# Side-chain swaps in a minibinder against an ArsR family regulator

A glutamine projects from one of the target's helices into the binding site, where both polar and nonpolar side chains of the binder gather around it. The target is an ArsR family transcriptional regulator from Oceanospirillales, and the binder is a helical minibinder of 72 residues. Every structure and binding effect described here is computed rather than measured.

Target sequence: MTPVELMKLLADETRLTSVIAMKSGPRCVCDLMEILQLSQPKVSRHLAILREAGLVETERRGQWVYYSLVPQLPAWVDQTINALAPVVIESVMESTPGITITPGESSACC

Starting binder: RNIYRRFNNALVYAAEDPESFEEGFQAMKDLARESGDGALYDYAEEMAEEYDDEDDPDYRVLRSFIDYYERQ

Folding the sequences together gives this model.
Amino acid sequence: MTPVELMKLLADETRLTSVIAMKSGPRCVCDLMEILQLSQPKVSRHLAILREAGLVETERRGQWVYYSLVPQLPAWVDQTINALAPVVIESVMESTPGITITPGESSACC
Amino acid sequence: RNIYRRFNNALVYAAEDPESFEEGFQAMKDLARESGDGALYDYAEEMAEEYDDEDDPDYRVLRSFIDYYERQ
Repeated sequence: MTPVELMKLLADETRLTSVIAMKSGPRCVCDLMEILQLSQPKVSRHLAILREAGLVETERRGQWVYYSLVPQLPAWVDQTINALAPVVIESVMESTPGITITPGESSACC
Repeated sequence: RNIYRRFNNALVYAAEDPESFEEGFQAMKDLARESGDGALYDYAEEMAEEYDDEDDPDYRVLRSFIDYYERQ
């Protein structure tokens, strides 16, 4: 993955917010739908793009499917995401006060 | 109570790969039976209209569910 490829991937508000939301841990599709305020088809399309690019993977926990950032991402990629996280989190909280993207306190999908 | 969340997950689970299809699809059917009022069918139809790629694995599972329900 090149820097330009990463920038193009993150140059979408939905994909950027999804990546930041997964920074704190795995998310099921319903968590992402709530955070993003989007329907399942729209969320799944963006997750597929992130998955195809090698940024996101799925993990099954019983019958639940969780999306997470690929472990062992290149350090510069991980550091780029870390640098963006506070700004994105603040923006989401200001725009949608009832929405949080900090570490999930519930297995809301269970 | 969170039947739509369980349905959305079951759809993704069923679409994940061929090995998970039967278990996930059965979960979708069981949820429809639990609901009993056609609300999940209406939800599924609305969701299906948002897809623009008939080869999308999620769409194929969702279409199969809609067809199944219509035959009941």

The glutamine is target Q40. In the starting model, binder helices 3 and 4 and the loop between them meet it and its neighbours S39, P41 and S44. Binder helix 1 runs from the target helix bearing C30, D31 and E34 to the strands bearing T58, R60 and V65.

1. The first mutant combines E50L and D58L. Binder E50 hydrogen bonds to target S39 and rests against P41, while binder D58 hydrogen bonds to target Q40 and S44. Introduced into the starting design, the swaps produce a large loss in predicted binding. The mutant cannot be placed reliably on the target. Leucine side chains make no hydrogen bonds, so one or both positions probably need a polar group.

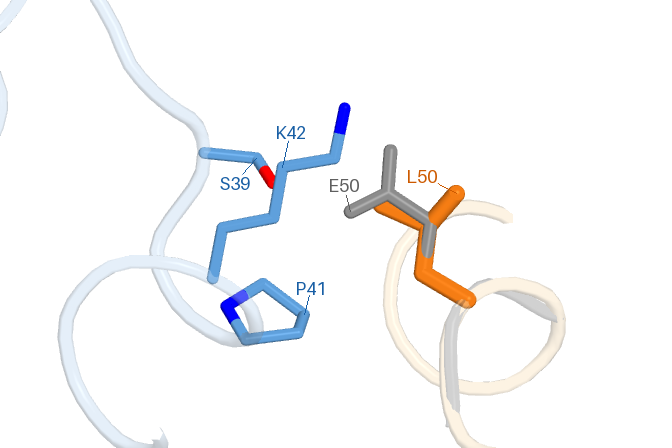
E50L overlaid on the earlier design's pose, with the old side chain gray, the new one orange, and target S39, P41 and K42 blue. These views use one predicted model apiece and draw its polar contacts as dashes; the text counts only contacts that most of the models share.

2. L11A shortens a binder residue that only grazes target Q40, and E50A removes the carboxylate bonded to target S39. Compared with the starting design, the mutant is predicted to bind far worse. No dependable arrangement of the complex emerges. Losing E50 is the feature shared with mutant 1, although L11 may also support the binder's own fold.

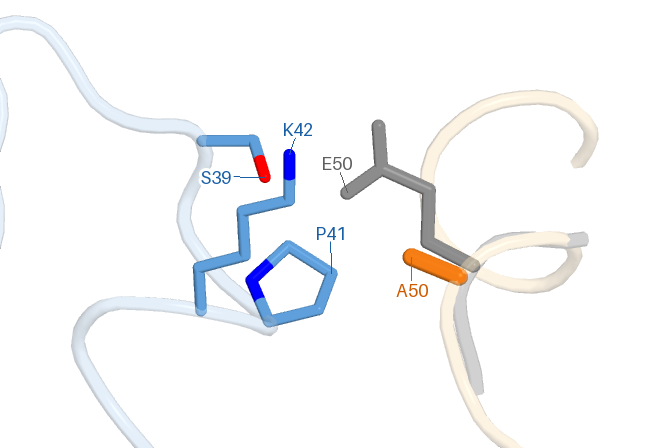
E50A overlaid on the earlier design's pose, beside target S39, P41 and K42.

3. Here L11I and E16Q are examined. Binder L11 lies at the edge of target Q40, and binder E16 forms a salt bridge with target R51 and a hydrogen bond with T58. Predicted binding is enhanced, and both swaps are carried forward. I11 remains marginal, Q16 keeps the hydrogen bond and adds contact with target V65, and binder S20 now bonds to target R60. The salt bridge appears dispensable, perhaps because a neutral side chain sits more easily beside valine, but either swap could supply the gain.

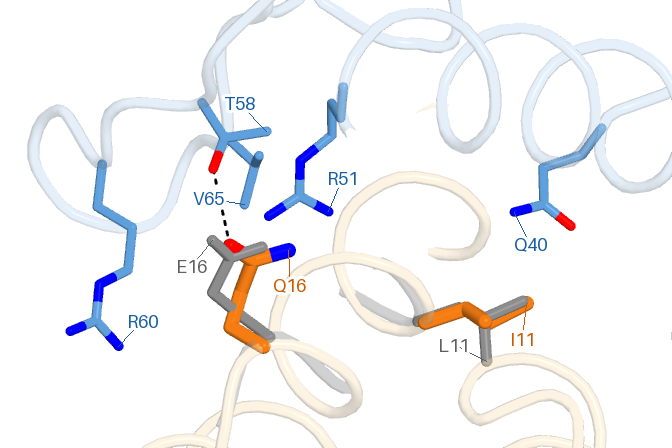
E16Q and L11I with target Q40, R51, T58, R60 and V65.

4. N9Q is paired with Y51F. Binder N9 hydrogen bonds to the backbone of target Q63 and V65 and lies against W64. Binder Y51 bonds to target Q40 and touches P41. Introduced into the best design so far, the pair produces a large loss in modelled binding. Q9 touches target C28, W64 and C109 without the backbone bonds, F51 keeps only P41, and binder R6 reaches target C110. The extra methylene of Q9 plausibly puts its amide out of register with the target backbone, though the swaps are not separated.

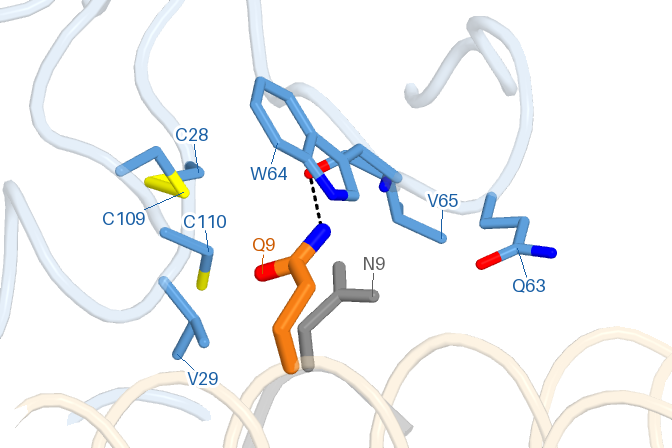
N9Q among target C28, Q63, W64, V65 and C109.

5. This mutant carries R5E, N8D and Y13H. Binder R5 forms salt bridges with target D31 and E34 and contacts C30 and A108. Binder N8 lies against target M33 and Q40, and binder Y13 against target R60, Q63 and V65. Computed binding is judged far worse than for the best design so far. The model gives no trustworthy contacts, but new negative charges near an acidic target helix are a likely burden.

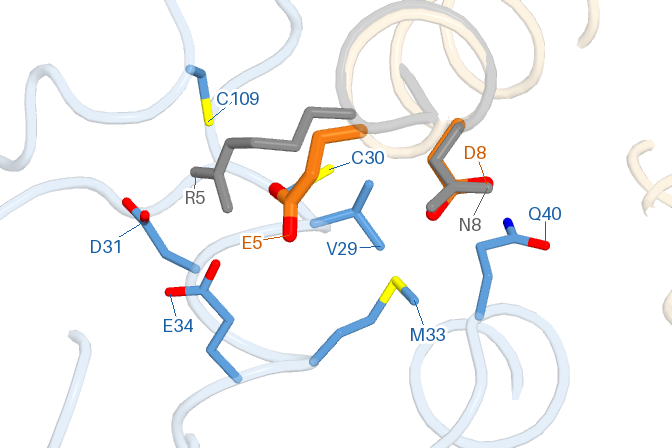
R5E and N8D overlaid on the earlier design's pose, near target C30, D31, M33, E34 and Q40.

6. Y51I alone is examined, replacing the binder loop tyrosine that bonds to target Q40 and leans on P41. Predicted binding is enhanced, and the swap is kept. I51 touches only target P41. The hydrogen bond is evidently not required, and a compact branched side chain may fit the proline ring better than an aromatic one.

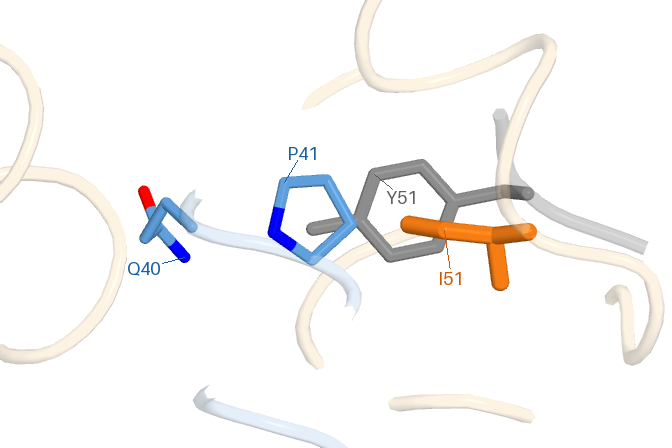
Y51I beside target Q40 and P41.

7. I51L moves the branch point of the binder side chain that touches target P41. In the best design so far, it produces a loss in predicted binding, so I51 stays. L51 still touches the proline, and the contacts do not explain the difference. Branching next to the backbone may suit this loop better.

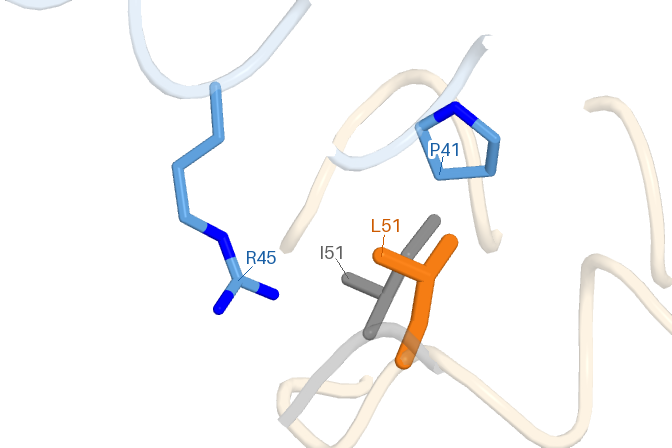
I51L with target P41 and R45.

8. Y13D replaces the binder ring lying across target R60, Q63 and V65, and I51M replaces the isoleucine on target P41. Set against the best design so far, the mutant is expected to bind far worse. Its position on the target is unresolved. Aspartate would cover the valine poorly, and flexible methionine may lack the fit of isoleucine, so either could be responsible.

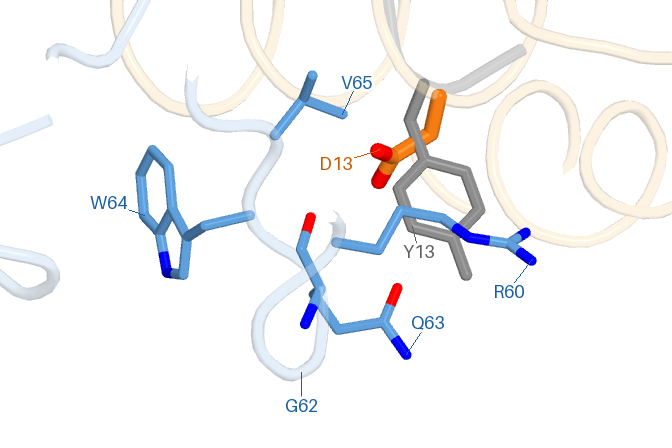
Y13D overlaid on the earlier design's pose, with target R60, Q63, W64 and V65.

9. Here Y13L and D58E are examined. Binder Y13 covers target R60, Q63 and V65, and binder D58 bonds to target Q40 and S44. Modelled binding is enhanced, and both swaps are adopted. L13 retains target R60 and V65, while E58 retains target S44. Binder N8 gains contact with target C30 and a backbone hydrogen bond to Q40. At target R60, a salt bridge from binder E23 replaces the bond from binder S20. The smaller leucine may let helix 1 settle while preserving nonpolar cover, though D58E could contribute too.

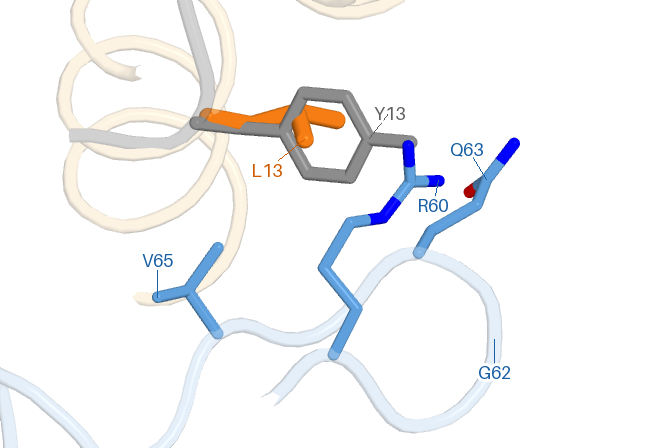
Y13L with target R60, G62, Q63 and V65.

10. L13M, E50T and E58N come together. Binder L13 touches target R60 and V65, and binder E58 bonds to target S44. Binder E50 contacts target S39 and P41 and by now forms a salt bridge with K42. The swaps produce a loss in predicted binding relative to the best design so far. M13 keeps the same partners, T50 has no stable contact, and N58 shifts to target Q40 and P41. Along helix 1, binder D17 pairs with target R51, but N8 loses its backbone bond. The missing E50 interactions are a plausible cause among several.

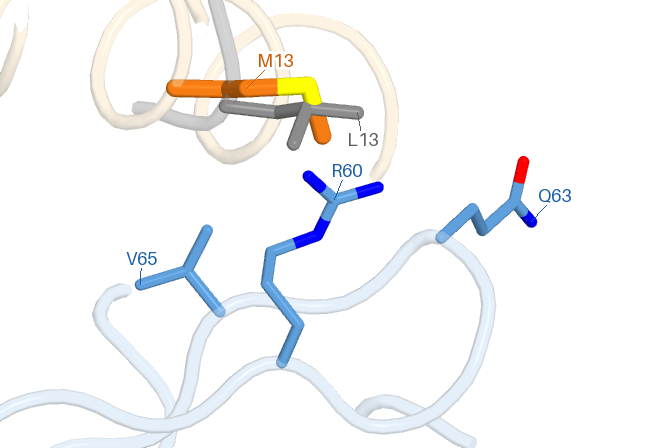
L13M against target R60, Q63 and V65.

11. R5E reverses the binder charge paired with target D31 and E34, and M47L changes a residue resting on target Q40 and P41. Weighed against the best design so far, computed binding is far worse. E5 keeps only target C30, and L47 only target P41. Binder E58 gains a bond to target Q40, but the binder's N8 backbone bond and E50 salt bridge disappear. As in mutant 5, repulsion from the acidic helix is a reasonable inference.

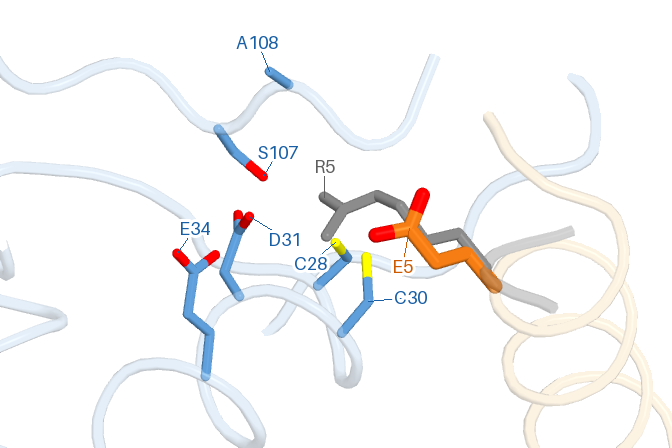
R5E near target C30, D31 and E34.

12. Here R5N and E58D are examined, changing the binder arginine paired with target D31 and E34 and the glutamate bonded to target S44. Predicted binding is essentially unaffected, and neither swap is kept. N5 touches target C30 without salt bridges, D58 bonds to both target Q40 and S44, and binder N8 loses its backbone bond. A neutral polar residue seems tolerable at position 5, unless D58 is masking a cost.

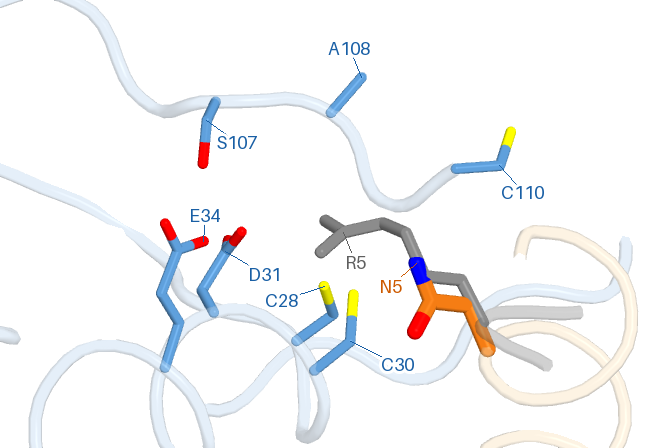
R5N with target C28, C30, D31 and E34.

13. R5W replaces the same salt-bridging arginine, and V12I enlarges a binder valine nestled among target V29, V65 and Y67. Added to the best design so far, they produce a loss in expected binding. W5 lies against target C30, E34 and C109, and I12 additionally reaches target Q40. Binder N8 loses target M33 and its backbone bond, and binder E50 loses target K42. Extra bulk at either position may nudge the binder out of place.

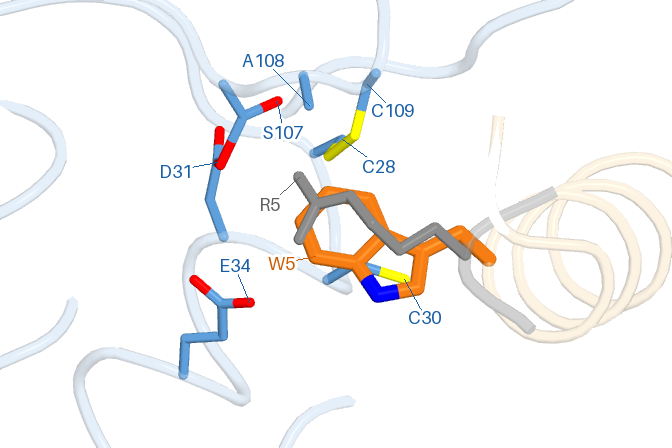
R5W with target C30, D31, E34 and C109.

14. This mutant carries N8Q, Q16L and E23D. Binder N8 contacts target C30, M33 and Q40, binder Q16 bonds to target T58 and touches V65, and binder E23 pairs with target R60. Its predicted binding is judged better than that of the best design so far, and all three swaps are retained. Q8 keeps target M33 and Q40, including the backbone bond. L16 lies on target T58 and V65, and D23 both touches and pairs with target R60. Binder S20 and Y43 gain hydrogen bonds to target R60 and Q40 respectively, and binder L13 reaches target Q63. A closer fit along the strands may explain the gain, but no single swap can be credited.

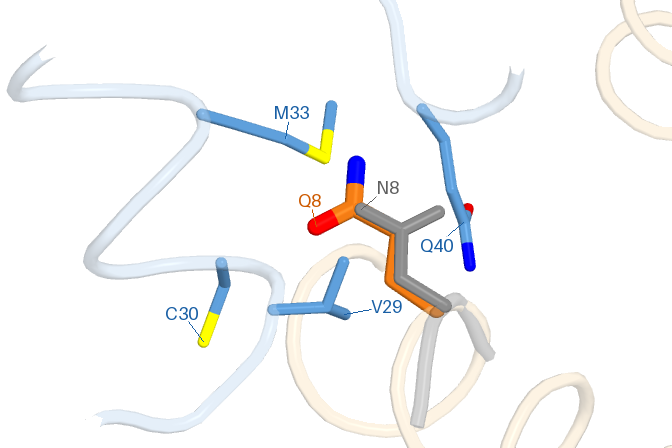
N8Q among target V29, C30, M33 and Q40.

15. E19S and M47V are examined together. Binder E19 only brushes target R60, while binder M47 rests on target Q40 and P41. Modelled binding is about unchanged, and the swaps are left out. S19 remains peripheral, and V47 touches only the proline, which suggests that position 47 need not reach target Q40.

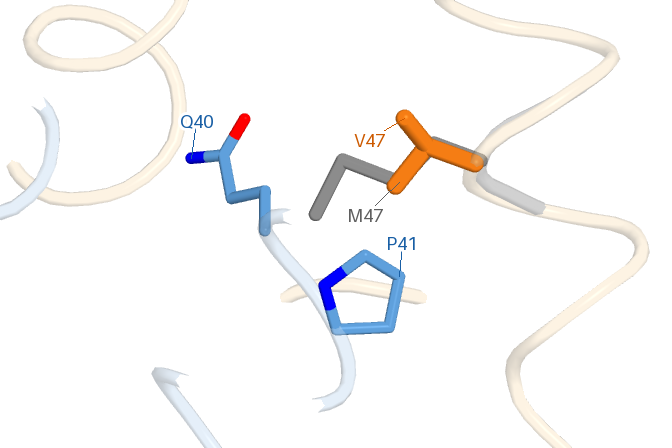
M47V beside target Q40 and P41.

16. R5V and Q8L make two binder positions nonpolar. At this stage R5 touches target C30 and pairs with E34, while Q8 contacts target M33 and Q40. Introduced into the best design so far, the swaps produce a large loss in predicted binding. V5 touches target C30 and W64. L8 keeps its neighbours, but target Q40 loses its hydrogen bonds with both this position and binder Y43. Nonpolar contact apparently fails to make up for the lost polar interactions.

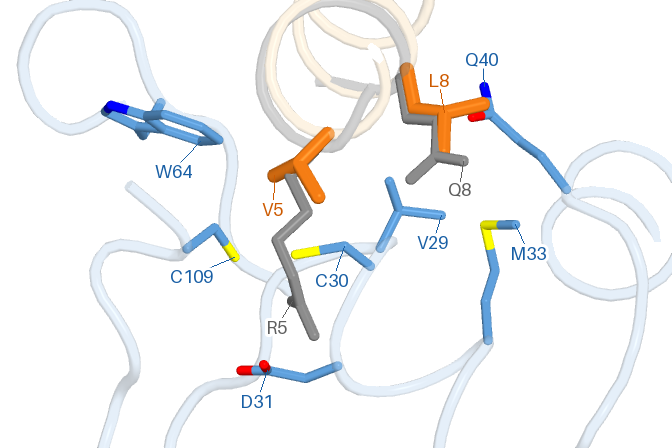
R5V and Q8L with target C30, D31, M33, Q40 and W64.

17. V12L alters the binder valine among target V29, V65 and Y67, and E50Q neutralizes the glutamate that meets target S39, P41 and K42. Compared with the best design so far, computed binding is worse. L12 loses target Y67, and binder L16 loses target T58 and V65. Q50 keeps its contacts apart from the salt bridge. Leucine may prop helix 1 away from the strands, and the missing charge may also matter.

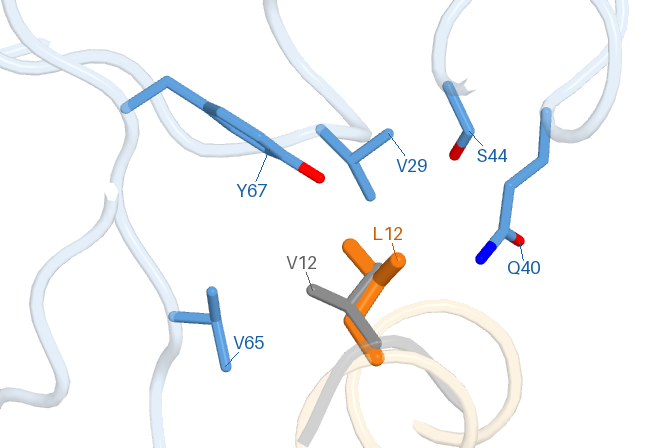
V12L with target V29, Q40, V65 and Y67.

18. Here R6L and L16R are examined. Binder R6 lies against target W64, and binder L16 against target T58 and V65. Predicted binding is much the same, and neither swap is adopted. L6 still touches the tryptophan, while R16 keeps target V65 and hydrogen bonds to the side chain and backbone of target T58. The aliphatic stem of arginine probably offers much the same surface as leucine, although opposing effects could cancel.

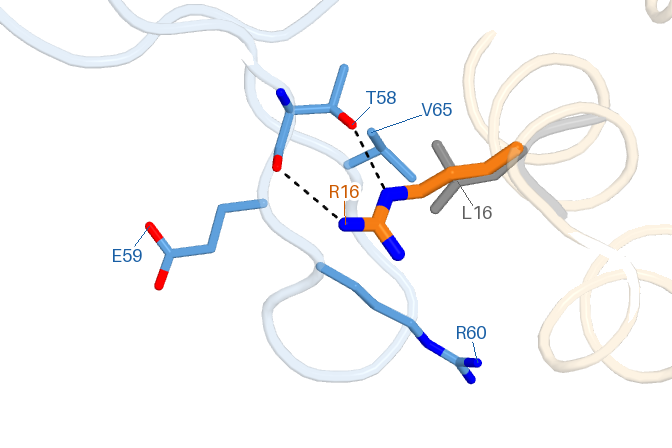
L16R with target T58, E59, R60 and V65.

The best design overall is mutant 14, which differs from the start by N8Q, L11I, Y13L, E16L, E23D, Y51I and D58E. It is predicted to bind far better than the starting design, and its interface is modelled with confidence.

Final binder: RNIYRRFQNAIVLAALDPESFEDGFQAMKDLARESGDGALYDYAEEMAEEIDDEDDPEYRVLRSFIDYYERQ

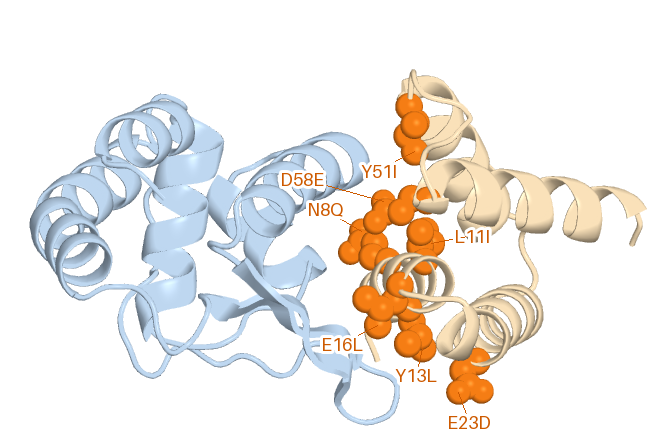
The whole final complex, with the target pale blue, the binder pale orange, and side chains that differ from the start as orange spheres.

Along the target's strands, the predictions favor modest nonpolar side chains, with binder V12, L13 and L16 surrounding target V65. Beside them, binder N9 bonds to the target backbone, and binder S20 and D23 hold target R60. Around target Q40 and S44 they favor hydrogen-bonding residues, namely binder Q8, Y43 and an acid at position 58. Target P41 is best served by isoleucine at binder position 51, the only preference established by single swaps, with binder E50 alongside to engage target S39 and K42. Facing the acidic helix, binder position 5 suits arginine and appears to tolerate asparagine. Binder positions 6, 16, 19 and 47 seem to allow some variety.

Mostly on the evidence of combined swaps, the predictions disfavor an acid at binder positions 5, 8 or 13, nonpolar residues at 5 and 8, larger side chains at 9 or 12, and removal of the carboxylates at 50 and 58.